User: The target is a DUF1801 domain-containing protein: MKTDLVEIFQTIRASIQPYAAMGYTVHENSETGYDLYSEKNIELDGKKITERFFTGVYINGSEVEVKINTSEFTSKNEQLVDFGGDTAGLKITTLDDNKLKEVETLIEIIHTNFKEKQWI

The starting nanobody, numbered sequentially along its chain, is: QVQLQESGGGLVQPGGSLRLSCAASGFNISSYAMSWVRQAPGEGREWVSSISPVEGIKFYAKSVKGRFTIARDNVKNTLYLLMDSLKSDDTAVYYCAKWNHKKPGGDLSWGQGTQVTVSS

Folding the sequences together gives this model.
């Protein structure tokens, strides 16, 4: 079980980094944040959209935040924290194998949704 | 050997209800993300719903907003999709899918599918 914020952050960052090779663009890459966006152009309601948040991991205060794009989901999921702006996710202060598996699975679900929408 | 067997499909009138089942063997259903995916005639596969491992965080496509419920029974090792207020657009073969977690990018094991037909 990991309880050090930097260790938790780096472990989750390592789970996210391989997706950069799948067409995502790194926007933040620092000691306190790492995130990926899709920059594939789409058209929505007659508007050209040039980027969309995919996922990210951040140190915020005394916890690690994992954020995912929920803009294409219908969710009454009380187990996710609402971060606003069509983002939700998890706040993590301890990391065990089950929590890491949950994080990795959430990211894979969102990636599959991006592929199905042709956002990647 | 991983096996997924879907059942519960059939012919139903618009506004009707069905419960799909996916009996799983060769793995513990609570240890992996599980999804329902559908494919209408002449179309690509469309993601419908997912449930995360362990904590069971539930996700739904906007197209099924408020009408479908994903659930699992860990004792019976069975995944369910409860479908209410069915529309003709819901006509498809419905597949159960298991997420293998070997690679980023949605490595999945699929069942054989069950046909749902919504027509008057």
């Amino acid at each position: 079980m990991k309880t050090d914020l930097v260790e938790i952050f780096q472990t989750i960052r390592a789970s996210i980094q391989p997706y950069a090779a799948m067409g995502y663009t790194v926007h933040e890459n620092s000691e306190t944040g790492y995130d990926l966006y899709s920059e594939k152009n789409i058209e929505l309601d007659g508007k050209k959209i040039t980027e969309r948040f995919f996922t990210g991991v951040y140190i915020n205060g005394s916890e690690v935040e994992v954020k995912i794009n929920t803009s294409e989901f219908t969710s009454k999921n009380e187990q996710l924290v609402d971060f606003g702006g069509d983002t939700a996710g998890l706040k993590i202060t301890t990391l065990d194998d089950n929590k890491l598996k949950e994080v990795e699975t959430l990211i894979e679900i969102i990636h599959t949704n991006f592929k199905e929408k042709q956002w990647i | 050997q991983v096996q997924l067997q879907e059942s519960g499909g059939g012919l139903v009138q618009p506004g009707g209800s069905l419960r799909l089942s996916c009996a799983a063997s060769g793995f513990n259903i609570s240890s992996y993300a599980m999804s329902w995916v559908r494919q209408a005639p002449g179309e690509g596969r469309e993601w419908v719903s997912s449930i995360s491992p362990v904590e069971g965080i539930k996700f739904y496509a906007k197209s099924v907003k408020g009408r479908f419920t994903i659930a699992r029974d860990n004792v019976k090792n069975t995944l369910y999709l409860l479908m209410d207020s069915l529309k003709s657009d819901d006509t498809a073969v419905y597949y159960c899918a298991k997420w293998n977690h070997k690679k980023p990018g949605g490595d999945l094991s699929w069942g054989q599918g069950t046909q749902v037909t919504v027509s008057s």

Every structure and binding outcome here is a prediction from a modeled interface, not a measurement. What does V54->R do in the binder's CDR2?

Reply: It is predicted to be deleterious, so the starting design remains the incumbent. Valine rests against target N98, whereas arginine only grazes it. A long, charged side chain may settle poorly here.

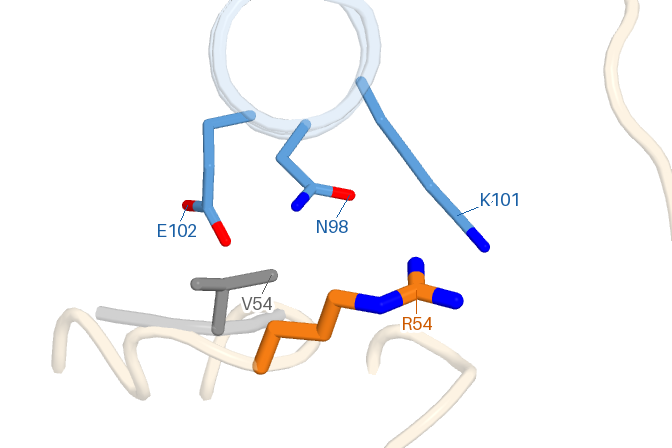
V54->R beside target N98, K101 and E102, with the old side chain gray, the new one orange and target residues blue. The close-ups each come from a single predicted structure, whose polar contacts are dashed; some don't hold up in repeat predictions, and the text doesn't count them.

User: What about V54->F?

Reply: This variant is predicted to bind more tightly and becomes the incumbent. Phenylalanine keeps the contact with target N98 and also reaches target K101, while binder S52 gains a hydrogen bond to target E102. The broad ring probably offers a good surface for the lysine's hydrocarbon stem.

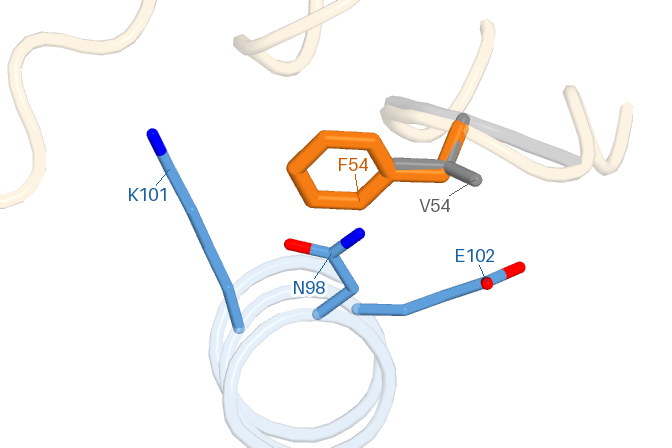
V54->F with target N98, K101 and E102.

User: How does P104->E in CDR3 fare?

Reply: Weaker binding is predicted, and proline stays. It lies against target P18 and Y19, a largely nonpolar patch where glutamate finds no lasting partner. Binder S31, I57 and H101 also lose contacts with target K101, L106 and T105, respectively, suggesting that the rigid proline helps seat more than its own loop.

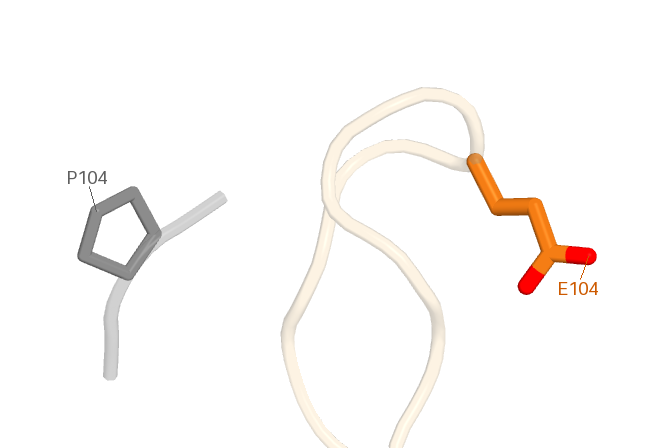
P104->E, with the old binder laid onto the new pose.

User: And S31->L in CDR1?

Reply: The substitution is predicted to be neutral and is not carried forward. Either residue hydrogen-bonds to target K101 through its backbone, which plausibly explains why the side chain makes little difference.

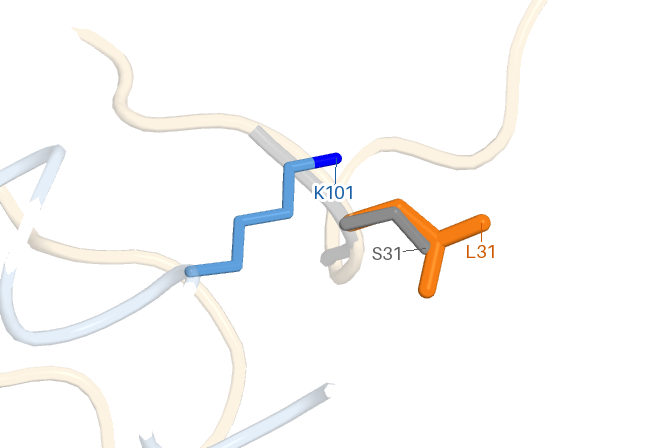
S31->L next to target K101.

User: What happens with F54->L?

Reply: The variant is predicted to bind more weakly, so the incumbent keeps F54. Leucine still meets target N98 but misses K101, and the hydrogen bond from binder S52 to target E102 disappears. Hydrophobicity alone seems insufficient without the ring's reach.

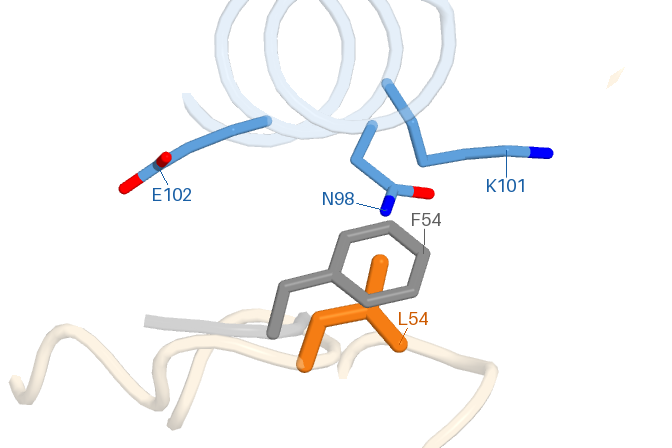
F54->L among target N98, K101 and E102.

User: What does H101->K do in CDR3?

Reply: It is predicted to be deleterious, and histidine is retained. The histidine hydrogen-bonds to target E104 and E108 and nestles against both, as well as T105. Lysine keeps only a contact with target E104. Although a positive charge looks suited to two glutamates, the ring's hydrogen-bonding geometry apparently matters more.

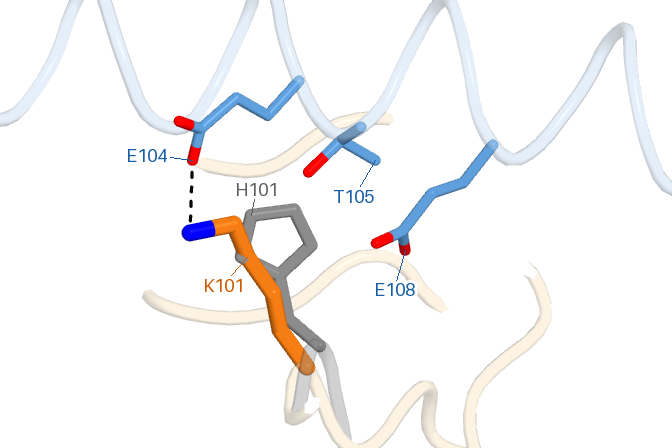
H101->K with target E104, T105 and E108.

User: And W99->R, in the same loop?

Reply: This variant is predicted to bind much more weakly and is dropped. Tryptophan spans target E108, I109 and T112 along a helix. Arginine forms a salt bridge with E108 but gives up the other two. Binder I57 gains a contact with target N77, while CDR2 loses links to target I68, E102 and L106. The charge pair probably cannot replace a wide aromatic surface.

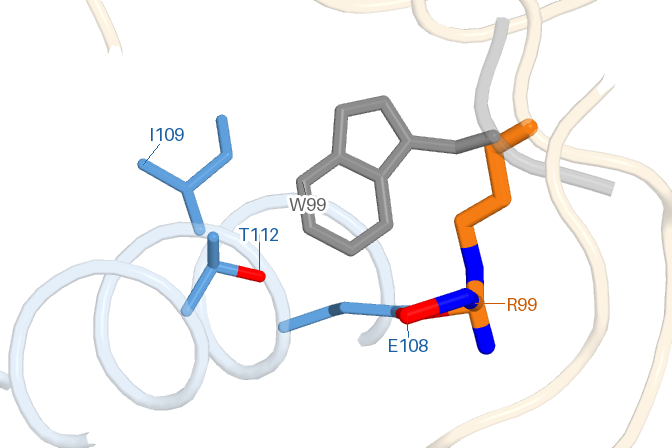
W99->R facing target E108, I109 and T112.

User: What about S52->T in CDR2 together with K103->P in CDR3?

Reply: The pair is predicted to be strongly beneficial, and both enter the incumbent. The contacts do not readily explain the gain. Threonine touches and hydrogen-bonds to target E102, as serine does. Lysine skims target E108, and proline only brushes target Y19, E104 and E108. Binder I57 and H101 even lose contact with target L106 and T105, respectively. Both new residues could stiffen their loops, but neither can be credited alone.

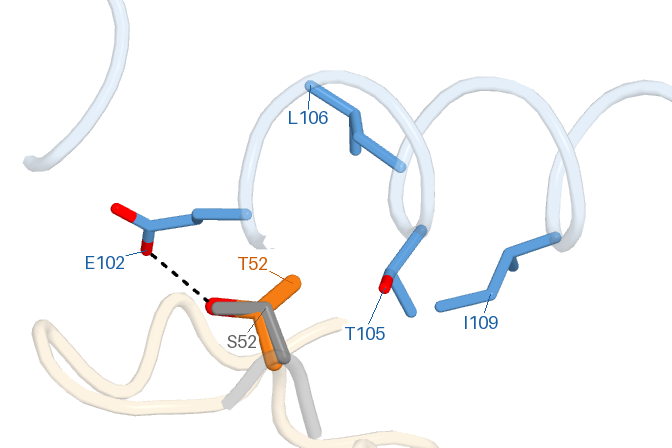
S52->T with target E102, T105, L106 and I109.

User: How does I57->V in CDR2 compare?

Reply: It is predicted to bind more weakly, so isoleucine remains. Both side chains sit against target Q79 and L80, but valine, one carbon smaller, no longer reaches target E102. It likely leaves this site underfilled.

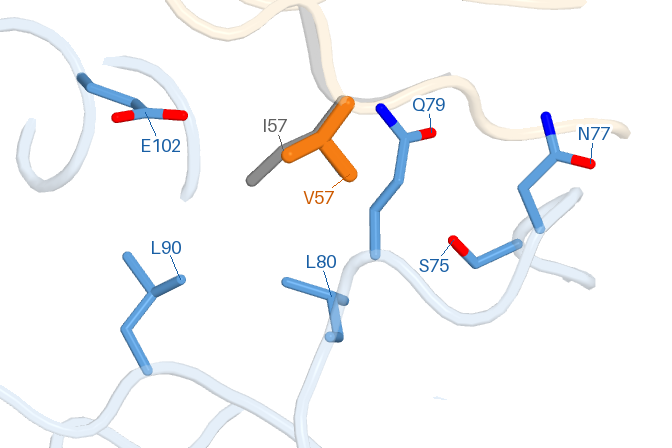
I57->V near target Q79, L80, L90 and E102.

User: What if T52->N and I57->E are combined?

Reply: Together they are predicted to be strongly deleterious, and neither is kept. In the incumbent, T52 hydrogen-bonds to target E102, and I57 touches target Q79, L80 and E102. The variant cannot be placed reliably on the target, so its contacts are unknown. A new glutamate near target E102 could be repelled, but its effect cannot be separated from the asparagine's.

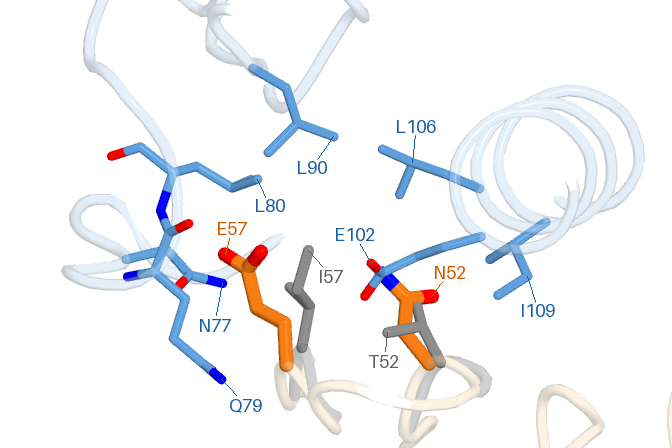
T52->N and I57->E, with the variant laid onto the earlier design's pose near target Q79, L80, E102 and L106.

User: What is the result of H101->S?

Reply: Much weaker binding is predicted, leaving the incumbent unchanged. Histidine contacts target K101 and hydrogen-bonds to target E104 and E108, whereas serine, presumably too short, makes no persistent contact. Binder Y32 also leaves target K101, and the backbone of binder G105 switches its hydrogen bond from target Y19 to E108.

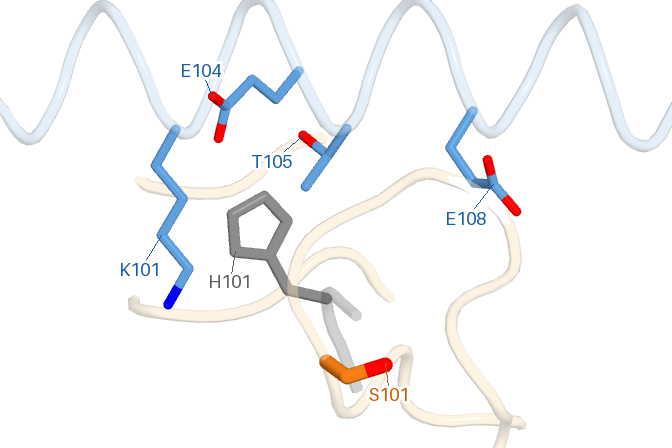
H101->S with target K101, E104, T105 and E108.

User: How does F54->L behave now that the binder carries T52 and P103?

Reply: Here it is predicted to be strongly deleterious, and phenylalanine stays. Leucine again holds target N98 without K101. Binder T52 loses its hydrogen bond to target E102, and binder Y32 and A33 lose contacts too. New ones from binder T52 and I57 to target T105 and L106 apparently do not compensate. The ring may help position the surrounding loops.

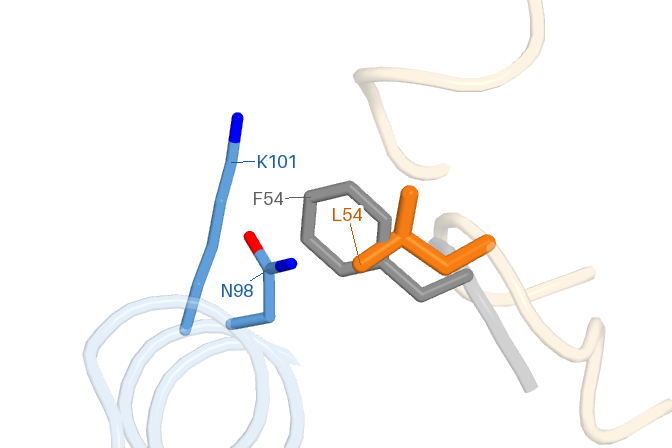
F54->L beside target N98 and K101.

User: And I57->L?

Reply: The variant is predicted to bind more weakly and is set aside. Leucine preserves contact with target Q79 and E102 but trades target L80 for L90. Since the two side chains are isomers, the position of the branch probably determines the fit.

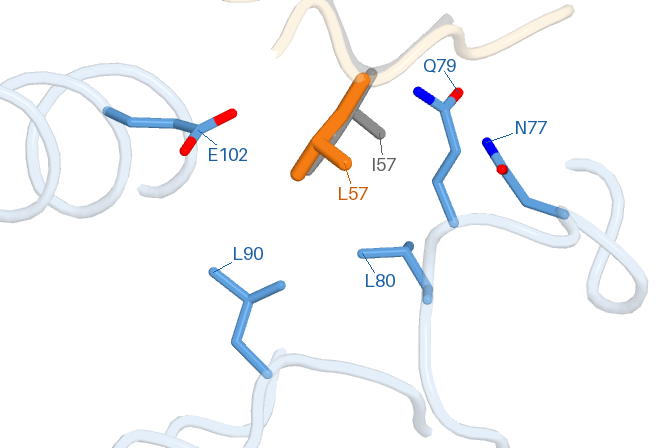
I57->L among target N77, Q79, L80, L90 and E102.

User: What about I57->L along with H101->Y?

Reply: This combination is predicted to bind much more weakly, so the incumbent stands. Leucine now touches target N77 and Q79, missing L80 and E102. Tyrosine retains histidine's contacts with target K101 and E104 but lacks its hydrogen bond to target E108, which instead engages the backbone of binder G105 and G106. Binder G56 and K58 lose backbone hydrogen bonds to target Q79. The penalty exceeds that of I57->L alone, suggesting that the bulkier tyrosine adds a cost, at least in this pairing.

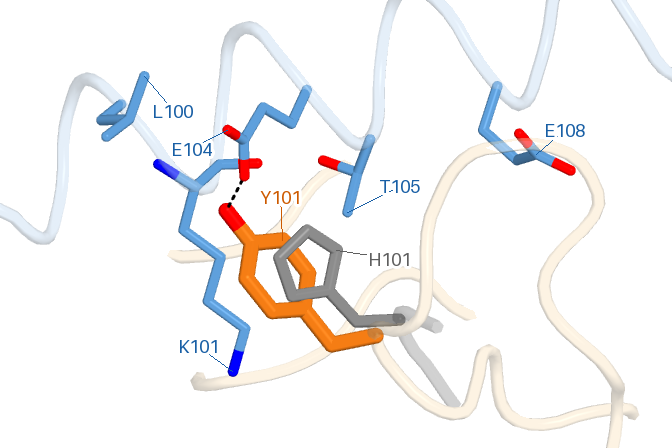
H101->Y with target K101, E104, T105 and E108.

User: What does T52->R do?

Reply: It is predicted to be strongly deleterious, and threonine is kept. Threonine tucks against target E102 and hydrogen-bonds to it, while the arginine variant has no dependable bound arrangement to inspect. Arginine could complement the glutamate's charge, but there may be too little room for it.

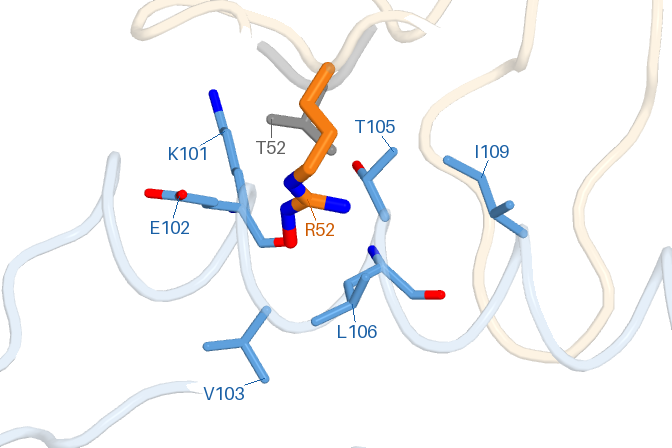
T52->R near target E102, T105, L106 and I109.

User: How about S50->V in CDR2?

Reply: The prediction is neutral, and the incumbent retains serine. Valine makes fuller contact with target I109, which serine only skims. However, binder A33 loses contact with target T105, and binder T52 and P53 no longer press against target E102. The gain and losses may cancel.

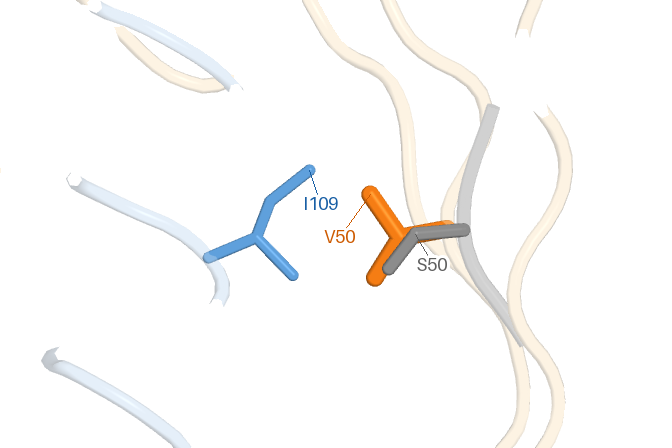
S50->V beside target I109.

User: What happens with G106->T in CDR3?

Reply: Tighter binding is predicted, making this variant the incumbent. Glycine scarcely reaches target H111 and T112, whereas threonine rests on T112 and hydrogen-bonds to it. Binder P103 also settles against target E108, although binder A33 and P53 lose contacts with target T105 and E102. Threonine's hydroxyl and methyl groups seem well matched to this partly polar helix surface.

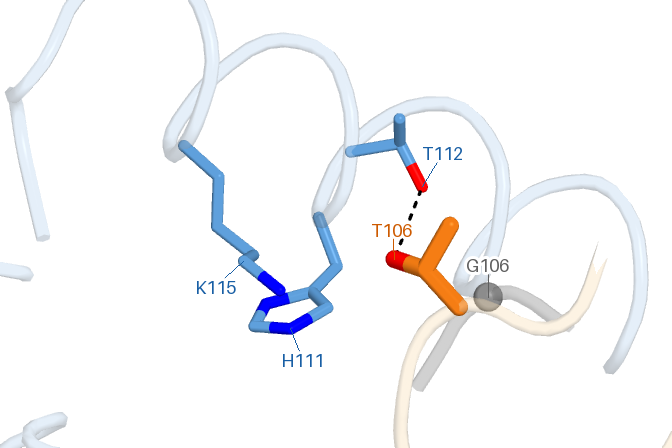
G106->T with target H111, T112 and K115.

User: And F54->P together with I57->T?

Reply: The pair is predicted to be strongly deleterious and is not adopted. Proline touches target N98 but loses K101. Threonine keeps target L80 and hydrogen-bonds to E102, but lets go of Q79. Meanwhile, binder T52 loses its own hydrogen bond to target E102 and shifts from target L106 to T105. Both substitutions shrink the nonpolar surface, which may explain the result, though their separate shares are unknown.

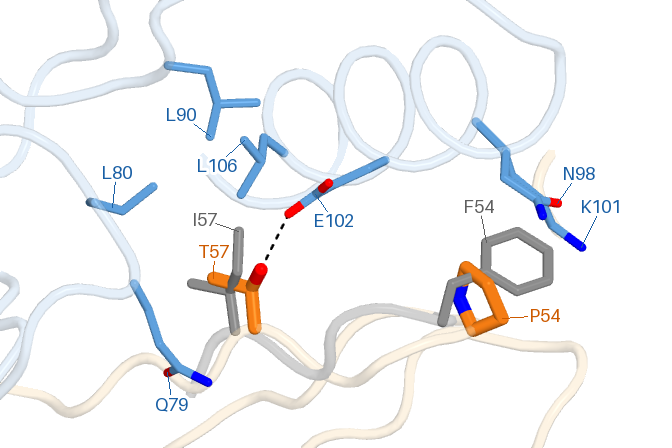
F54->P and I57->T with target Q79, L80, N98, K101 and E102.

User: What about H101->L?

Reply: This variant is predicted to bind much more weakly, so histidine stays. Leucine only grazes target K101 and T105, and its side chain cannot hydrogen-bond to target E104 or E108. The backbone of binder G105 and T106 picks up target E108, but binder Y32, P103 and G105 lose their links to target K101, E108 and Y19, respectively. A nonpolar side chain appears ill suited to this acidic patch.

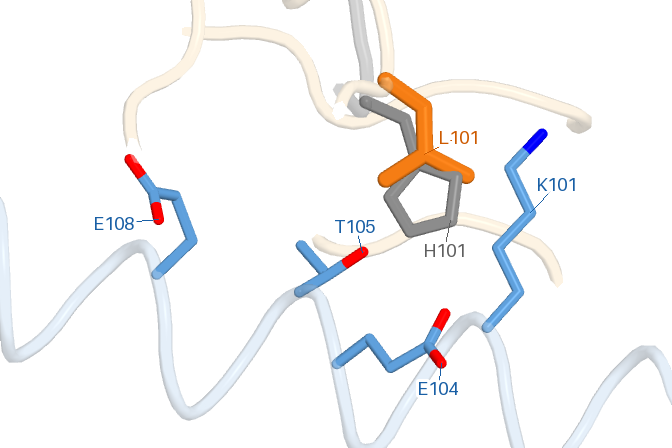
H101->L facing target K101, E104, T105 and E108.

User: Which design is best overall, and what does this target want from a binder?

Reply: The final incumbent carries S52->T, V54->F, K103->P and G106->T. It is predicted to bind much more tightly than the starting nanobody, with a confidently modeled interface.

Its sequence is: QVQLQESGGGLVQPGGSLRLSCAASGFNISSYAMSWVRQAPGEGREWVSSITPFEGIKFYAKSVKGRFTIARDNVKNTLYLLMDSLKSDDTAVYYCAKWNHKPPGTDLSWGQGTQVTVSS

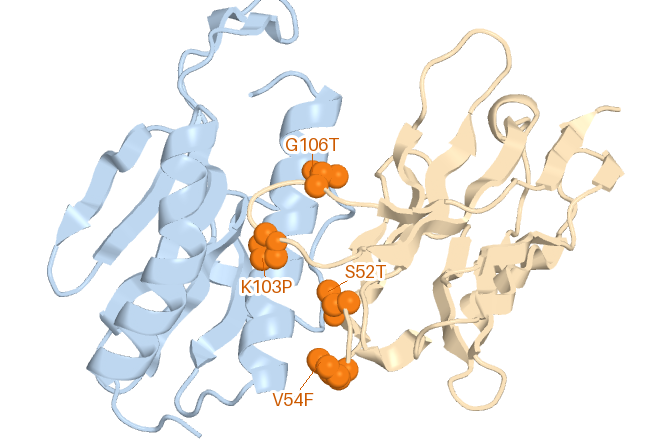
The final complex, with the target pale blue, the binder pale orange and the side chains that differ from the start as orange spheres.

In the binder's CDR2, the predictions favor an aromatic ring at 54 across target N98 and K101, isoleucine at 57 against target Q79, L80 and E102, and a small hydroxyl-bearing residue at 52 for target E102. In CDR3, they favor tryptophan at 99 over target E108, I109 and T112, histidine at 101 bridging target E104 and E108, proline at 104 on target P18, Y19 and M22, and threonine at 106 for target T112. Binder T52 and P103 are supported as an improvement only as a pair.

Binder F59 covers a hydrophobic patch of target I68, F73, L80 and L106, while framework residues W47, Y60, K62 and K65 hold the target loop from S71 to T74, though no variant tests these positions. Binder positions 31 and 50 accept the nonpolar residues tried without a predicted gain.

The predictions argue against putting charged side chains at the binder's packing positions, even near an opposite charge, shrinking F54, shortening or rebranching I57, and replacing H101 with a residue that fails to hydrogen-bond to both target glutamates.